Designing a nanobody against a Halomicrobium cupin protein

The target is a cupin domain-containing protein from Halomicrobium, possibly just one domain of it. All structures and effects described here come from computation, and none from experiment.

Target sequence: MSEPLVRSASEIEYETVDAAEGLEKGVLLNEDHGAPNVAIRRFTLAAGGEVPRHTNEIEHEQHVLAGEYTVGIEGEEYEVEAGDSIHVPAGATHWYENDGDERAAFLCAVPTGDDSIELVDDE

Starting nanobody (VHH): EVQLVESGGGVVQPGGSLRLSCVASRIRFGNSWMAWYRQTPGNQRDWLATILSEDTAKYADSVKGRFTVSRDNAKNTVYLQMNSLRPEDTALYYCRDEWDSYWGQGTLVTVSS

The two are predicted to dock like this:
């Protein structure tokens, strides 16, 4: 059983995501912190910021902490604001735009672990 | 534990090409943006390219048109094809898992006449 852990907000290192515009990411908890099954990240998206269209092989569960922005998922657009929750299905094309004048922030939770890696041995 | 292992570095003449590889272990590879950075002594790591999904990539202006990033999720591998290499491309090249902030050990590329 891993040890209990509380990380203060000041311990989180935020880093610019260079392939996006105005996006910063902080890793809150993952396997390095003793959380083997779930990773949690906090993102901030600056006013005028955007995240390019992309896909992920696994679902993303998100919760908006502050501000408002637009999320595109599979050709539909959704305006979201603080308190909203977003399910991005596995394989879905999605993108984000903050056309407002305030910074937005959201949490992103994803499953982790190595169960998907087992298919690597088929050669 | 997560490991990223770069390979494919070496010595090449100006105008030459190299293909770098980065193999990831214990990562849900398709869940992360994978990126390449490079570093010269005494400087910060410079972002070069990020592959967001198998057919979506972003590049720094300094390498656009010369470098191509790609990924093979079945092999947990990301590649950097480097063409038209110049002496200023000499550096340690690092692979990075963007979402969990993991780095590889780096592979050395030397471009010399």
């Amino acid at each position: 059983m891993s040890e209990p852990l509380v990380r203060s907000a000041s311990e989180i290192e935020y880093e610019t995501v260079d392939a996006a515009e105005g996006l910063e990411k902080g890793v809150l908890l993952n396997e390095d912190h003793g959380a083997p099954n779930v990773a949690i990240r906090r993102f901030t998206l600056a006013a005028g910021g955007e995240v390019p269209r992309h896909t992920n092989e696994i679902e993303h569960e998100q919760h908006v902490l502050a501000g408002e922005y637009t999320v595109g998922i599979e050709g539909e657009e959704y305006e979201v604001e603080a308190g909203d929750s977003i399910h991005v299905p596995a394989g879905a094309t999605h993108w984000y735009e903050n056309d407002g004048d305030e910074r937005a922030a959201f949490l992103c939770a994803v499953p982790t672990g190595d169960d998907s890696i087992e298919l690597v041995d088929d050669e | 534990e997560v490991q990223l292992v770069e390979s494919g570095g070496g010595v090449v003449q100006p105008g030459g090409s190299l293909r770098l590889s980065c193999v990831a272990s214990r990562i849900r590879f398709g869940n992360s943006w994978m990126a390449w950075y490079r570093q010269t002594p005494g400087n910060q790591r410079d972002w070069l390219a990020t592959i967001l999904s198998e057919d979506t990539a972003k590049y720094a202006d300094s390498v656009k048109g010369r470098f191509t990033v790609s990924r093979d999720n079945a092999k947990n591998t990301v590649y950097l094809q480097m063409n038209s290499l110049r002496p200023e491309d000499t550096a340690l090249y690092y692979c990075r898992d963007e979402w969990d902030s993991y780095w590889g050990q780096g592979t050395l590329v030397t471009v010399s006449s």

Residues are numbered sequentially along each chain, not by an antibody scheme. The starting design uses all three CDR loops and part of its framework. The binder's Trp33 and Trp47 rest against a patch around target Ala19, while CDR2 lies by target Pro52 and His54. CDR1 reaches target Glu57, Ile58 and Asp115, and CDR3 meets target Glu15, Lys25, Arg41 and Phe43. Each trial makes one or two swaps in the template, meaning the best design so far.

Trial 1. Is the Ser53→Asp variant, altered in CDR2, a poorer binder than the template? Prediction: No, it is a better binder. Serine only grazes target His54 and Thr55, whereas aspartate hydrogen-bonds to both the backbone and side chain of Thr55. Its short carboxylate seems well placed to anchor this loop, although binder Arg26 loses a salt bridge to target Glu31. Asp53 joins the template.

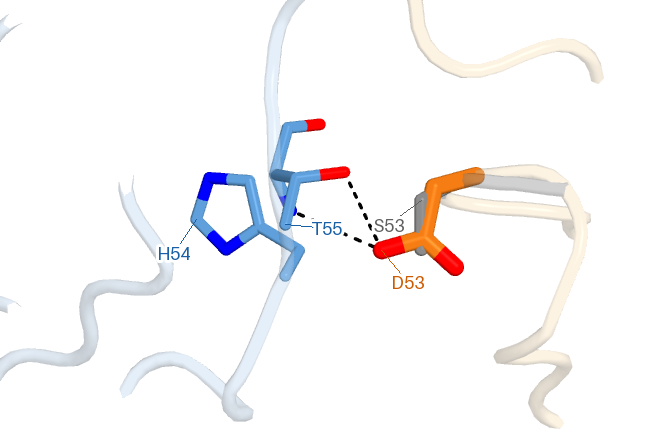
Ser53→Asp beside target His54 and Thr55, with the old side chain gray, the new one orange and target residues blue. Dashes in these pictures mark polar contacts in a single prediction; the text follows the consensus of the predictions, so the two can differ.

Trial 2. Is Asp53→His, at the same CDR2 position, an improvement for binding? Prediction: No, it is a large step backward. The variant has no reliable modelled placement on the target. A bulkier ring probably cannot reproduce aspartate's hydrogen bonds to target Thr55, and Asp53 stays.

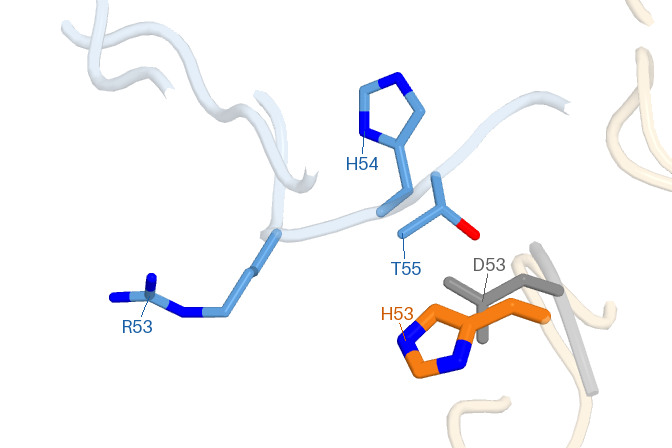
Asp53→His with target Arg53, His54 and Thr55.

Trial 3. Does Leu52→Ile in CDR2 weaken binding? Prediction: Yes, severely. Leucine lies against target Pro52 and His54, but with isoleucine no convincing complex emerges. The two are equally large and similarly hydrophobic, so shape may be what matters: isoleucine branches closer to the backbone. The template keeps Leu52.

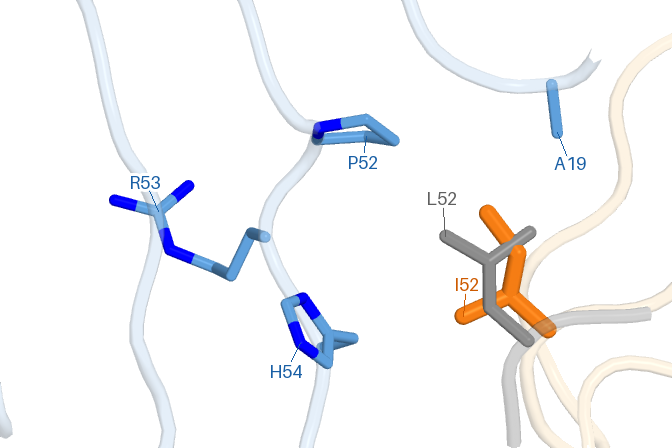
Leu52→Ile with target Ala19, Pro52 and His54.

Trial 4. Does the Ser101→Leu variant, altered in CDR3, hold the target more tightly? Prediction: Seemingly not; its grip loosens greatly. Serine hydrogen-bonds to target Glu15 and Lys25, which leucine's side chain cannot do. The variant's position is uncertain, but a greasy group likely sits poorly between these charges. Ser101 remains.

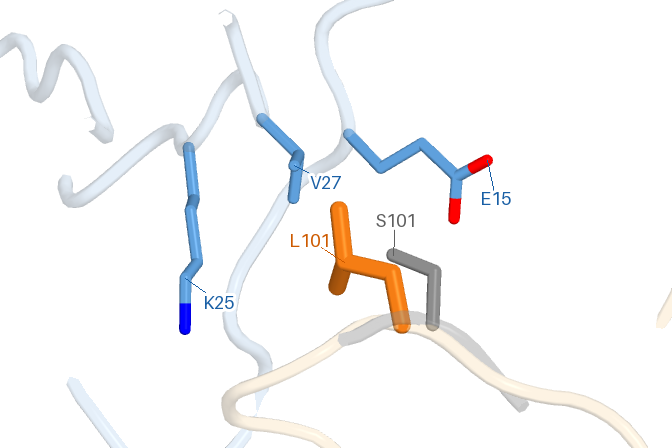
Ser101→Leu with target Glu15, Lys25 and Val27.

Trial 5. Do Leu52→Trp in CDR2 and Trp99→Ala in CDR3 together weaken the interaction? Prediction: Yes, they weaken it sharply. Trp99 covers target Val17, Lys25, Arg41 and Phe43, a surface far too broad for alanine, while a tryptophan at 52 may crowd target Pro52 and His54. No trustworthy arrangement is found, and either swap could be responsible. Both are dropped.

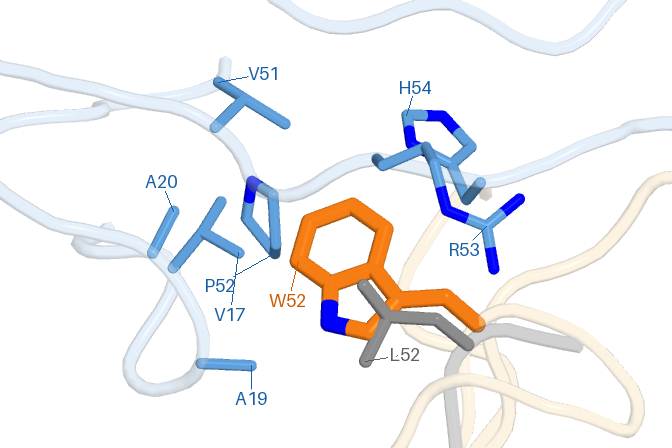
Leu52→Trp, one of the two swaps, with target Ala19, Pro52 and His54.

Trial 6. Does Asp100→Phe in CDR3 reduce affinity for the target? Prediction: Yes, by a wide margin. Aspartate makes a salt bridge with target Arg41 and a hydrogen bond with target Asn30. Phenylalanine's ring can supply neither, which plausibly explains why the variant finds no dependable fit. Asp100 is retained.

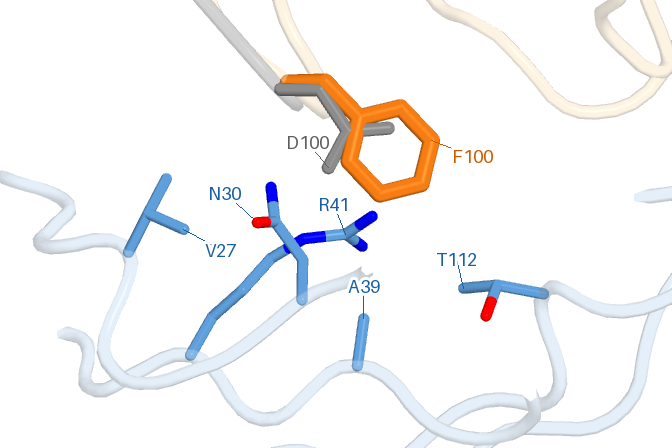
Asp100→Phe laid onto the template's pose, with target Val27, Asn30 and Arg41.

Trial 7. Is the Ser101→Ile variant a poorer binder than the template? Prediction: Yes, a much poorer one. As with leucine, the hydroxyl that bonds to target Glu15 and Lys25 is gone, and the complex cannot be modelled with confidence. A different hydrophobic shape apparently does not help, so serine stays.

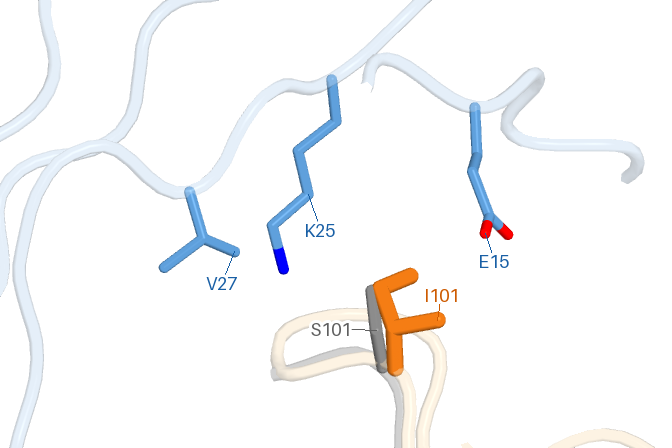
Ser101→Ile with target Glu15, Lys25 and Val27.

Trial 8. Is Thr50→Ala in CDR2 an improvement for binding? Prediction: No, it is a major setback. Threonine presses against target Ala19, and the alanine variant has no well-defined placement. Trimming the side chain may leave a gap, though this one small contact hardly explains so large an effect. The template keeps Thr50.

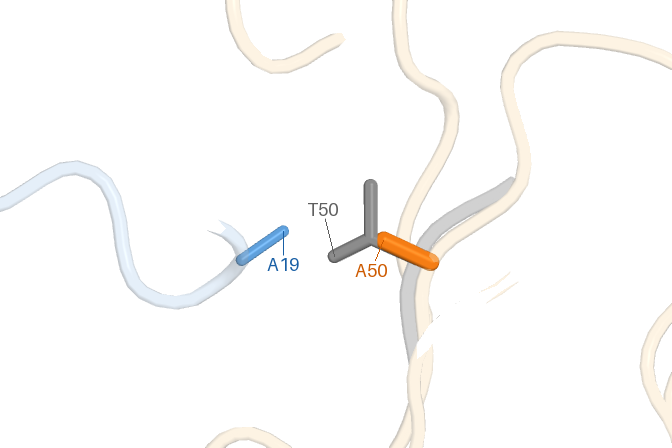
Thr50→Ala laid onto the template's pose, with target Ala19.

Trial 9. Do Thr50→Trp and Leu52→Arg, both in CDR2, weaken binding? Prediction: Yes, drastically. The original pair fits against target Ala19, Pro52 and His54, while the variant yields no credible complex. Added bulk or the new charge could be at fault, but the two swaps cannot be judged separately. Neither is kept.

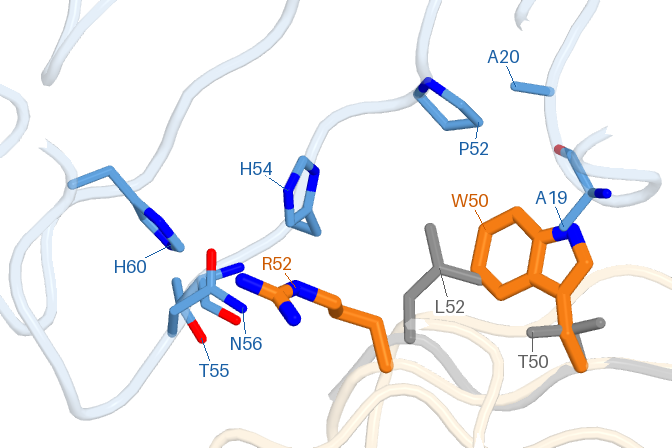
Thr50→Trp and Leu52→Arg laid onto the template's pose, with target Ala19, Pro52 and His54.

Trial 10. Does the Leu52→Glu variant hold the target more tightly? Prediction: Seemingly not; its hold is far looser. A carboxylate replaces the nonpolar tip that meets target Pro52 and His54, and the binder's placement becomes uncertain. Taken with the isoleucine result, this suggests the site needs both leucine's shape and its hydrophobicity. Leu52 stays.

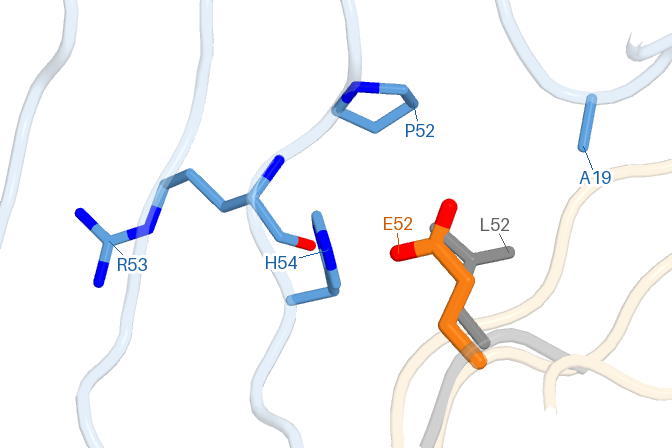
Leu52→Glu laid onto the template's pose, with target Ala19, Pro52 and His54.

Trial 11. Do Thr56→Gly in CDR2 and Ser101→Gly in CDR3 weaken the interaction? Prediction: Yes, very much so. Thr56 only brushes target Arg53, while Ser101 bonds to target Glu15 and Lys25; neither glycine keeps a stable contact. The binder shifts, losing the Leu52 contact with target His54 and an Asp53 bond to target Thr55. Its Trp99 gains a backbone bond to target Lys25, but its Glu98 nears the like-charged target Asp18. Lost bonds and extra flexibility may both contribute, and the pair is discarded.

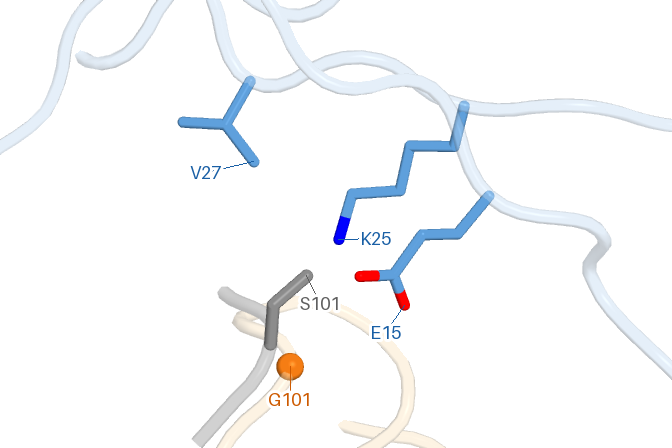
Ser101→Gly, one of the two swaps, with target Glu15, Lys25 and Val27.

Trial 12. Does Ser101→His reduce affinity for the target? Prediction: Yes, steeply. Histidine rests against target Glu15, Lys25 and Val27 and still hydrogen-bonds to Lys25, but the bond to Glu15 is lost. Extra packing apparently cannot replace a small hydroxyl that bridges both charges, a reading consistent with every swap tried here. Ser101 is kept.

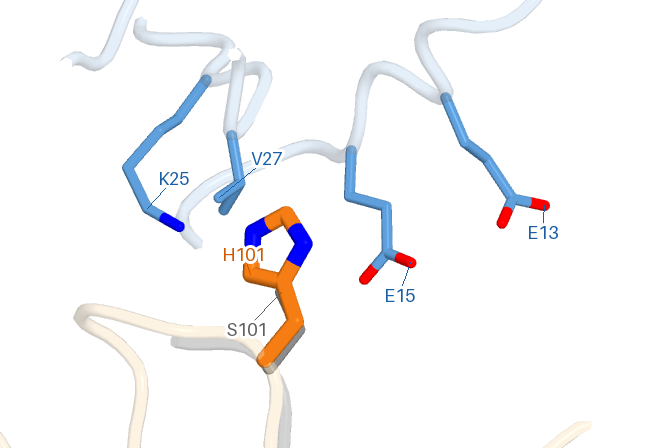
Ser101→His with target Glu15, Lys25 and Val27.

Trial 13. Is the variant with Asn31→Phe in CDR1 and Leu52→Trp in CDR2 a poorer binder? Prediction: Yes, far poorer. Asn31 lies against target Ile58, and Leu52 against target Pro52 and His54. With two large rings in their place, no reliable fit appears. Crowding is plausible, but neither swap is tested alone, and the template is unchanged.

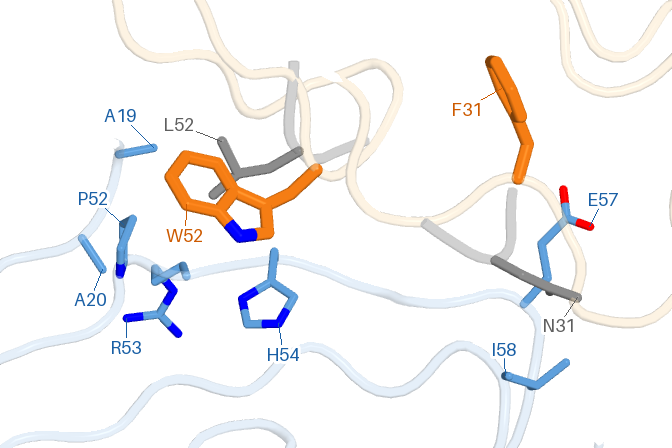
Asn31→Phe and Leu52→Trp with target Pro52, His54, Glu57 and Ile58.

Trial 14. Is Glu98→Asp in CDR3 an improvement for binding? Prediction: No, it is a long step backward. Aspartate keeps the backbone bond to target Lys25 and adds a salt bridge to it, but gives up glutamate's packing on target Val17. Next door, binder Trp99 loses its packing on target Val17 and Lys25 and its backbone bond to target Arg41, picking up target Ile58 instead. The shorter side chain seems to unsettle CDR3 more than the salt bridge and new CDR1 contacts can repay. Glu98 remains.

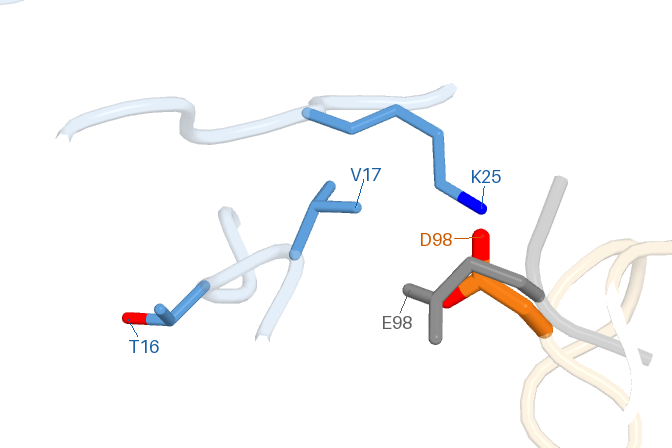
Glu98→Asp with target Thr16, Val17 and Lys25.

Trial 15. Does Arg96→Lys in CDR3 weaken binding? Prediction: No, it strengthens it. Both residues form a salt bridge with target Glu15, and both lie near the positive target Lys25. The contacts therefore do not explain the gain, though the slimmer lysine may fit more easily. Lys96 enters the template.

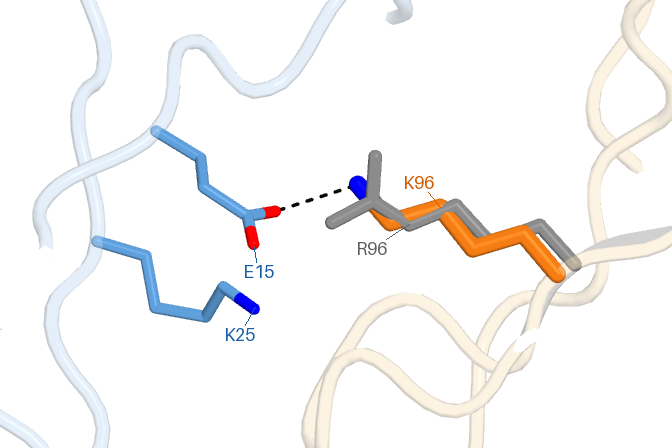
Arg96→Lys with target Glu15 and Lys25.

Trial 16. Does the variant with Arg28→Tyr and Phe29→Met, both in CDR1, hold the target more tightly? Prediction: Seemingly yes. Arginine's salt bridge to target Asp115 and bond to the target Gly113 backbone give way to a tyrosine that hydrogen-bonds to target Glu57 and leans on Glu57 and Leu119. Binder Asn31 now bonds to target Asp115. Position 29 makes no lasting target contact with either residue, but it could influence the loop's shape, so the credit belongs to the pair. Both swaps are carried forward.

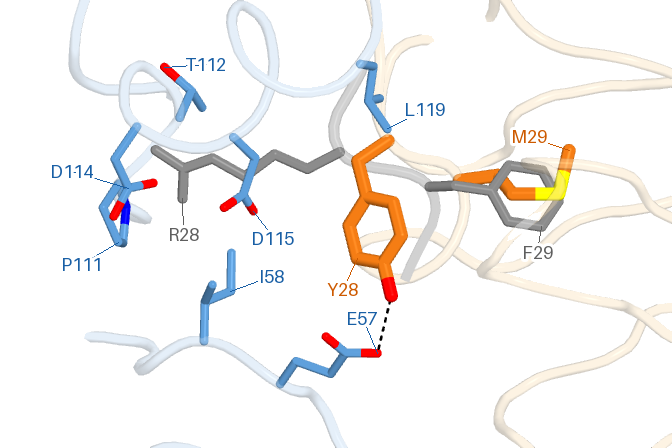
Arg28→Tyr and Phe29→Met with target Glu57, Asp115 and Leu119.

The best design overall combines Ser53→Asp, Arg96→Lys, Arg28→Tyr and Phe29→Met. It is predicted to bind far better than the starting nanobody, with a confidently modelled interface.

Final sequence: EVQLVESGGGVVQPGGSLRLSCVASRIYMGNSWMAWYRQTPGNQRDWLATILDEDTAKYADSVKGRFTVSRDNAKNTVYLQMNSLRPEDTALYYCKDEWDSYWGQGTLVTVSS

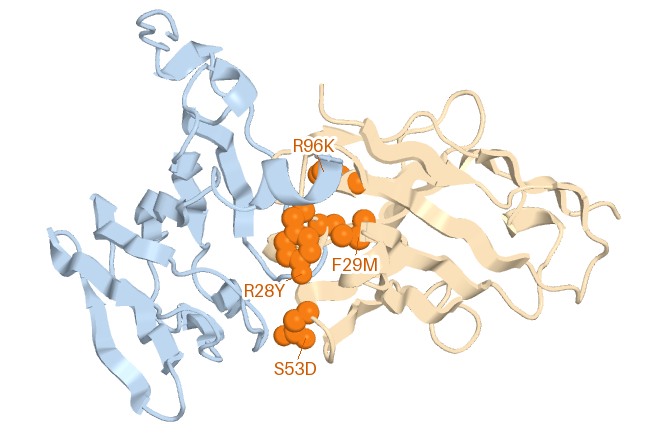
The whole final complex, with the target pale blue, the binder pale orange and side chains that differ from the start as orange spheres.

What does this target want from a binder? The predictions favor close-fitting side chains in CDR2: threonine at 50 against target Ala19, leucine at 52 against target Pro52 and His54, and aspartate at 53 bonding to target Thr55. In CDR3 they favor lysine at 96 for target Glu15, glutamate's full length at 98, aspartate at 100 for target Arg41 and Asn30, and serine at 101 between target Glu15 and Lys25. In CDR1 they favor Tyr28, reaching target Glu57 and Leu119, together with Met29. The binder's Trp33, Trp47 and Trp99 provide broad packing, although none is tested on its own.

The predictions argue against putting bulky or greasy side chains at the polar positions 53, 100 and 101, trimming 50 or 98, or changing the shape or charge at 52. A new salt bridge or extra packing is not enough if it costs the contacts that already seat the binder.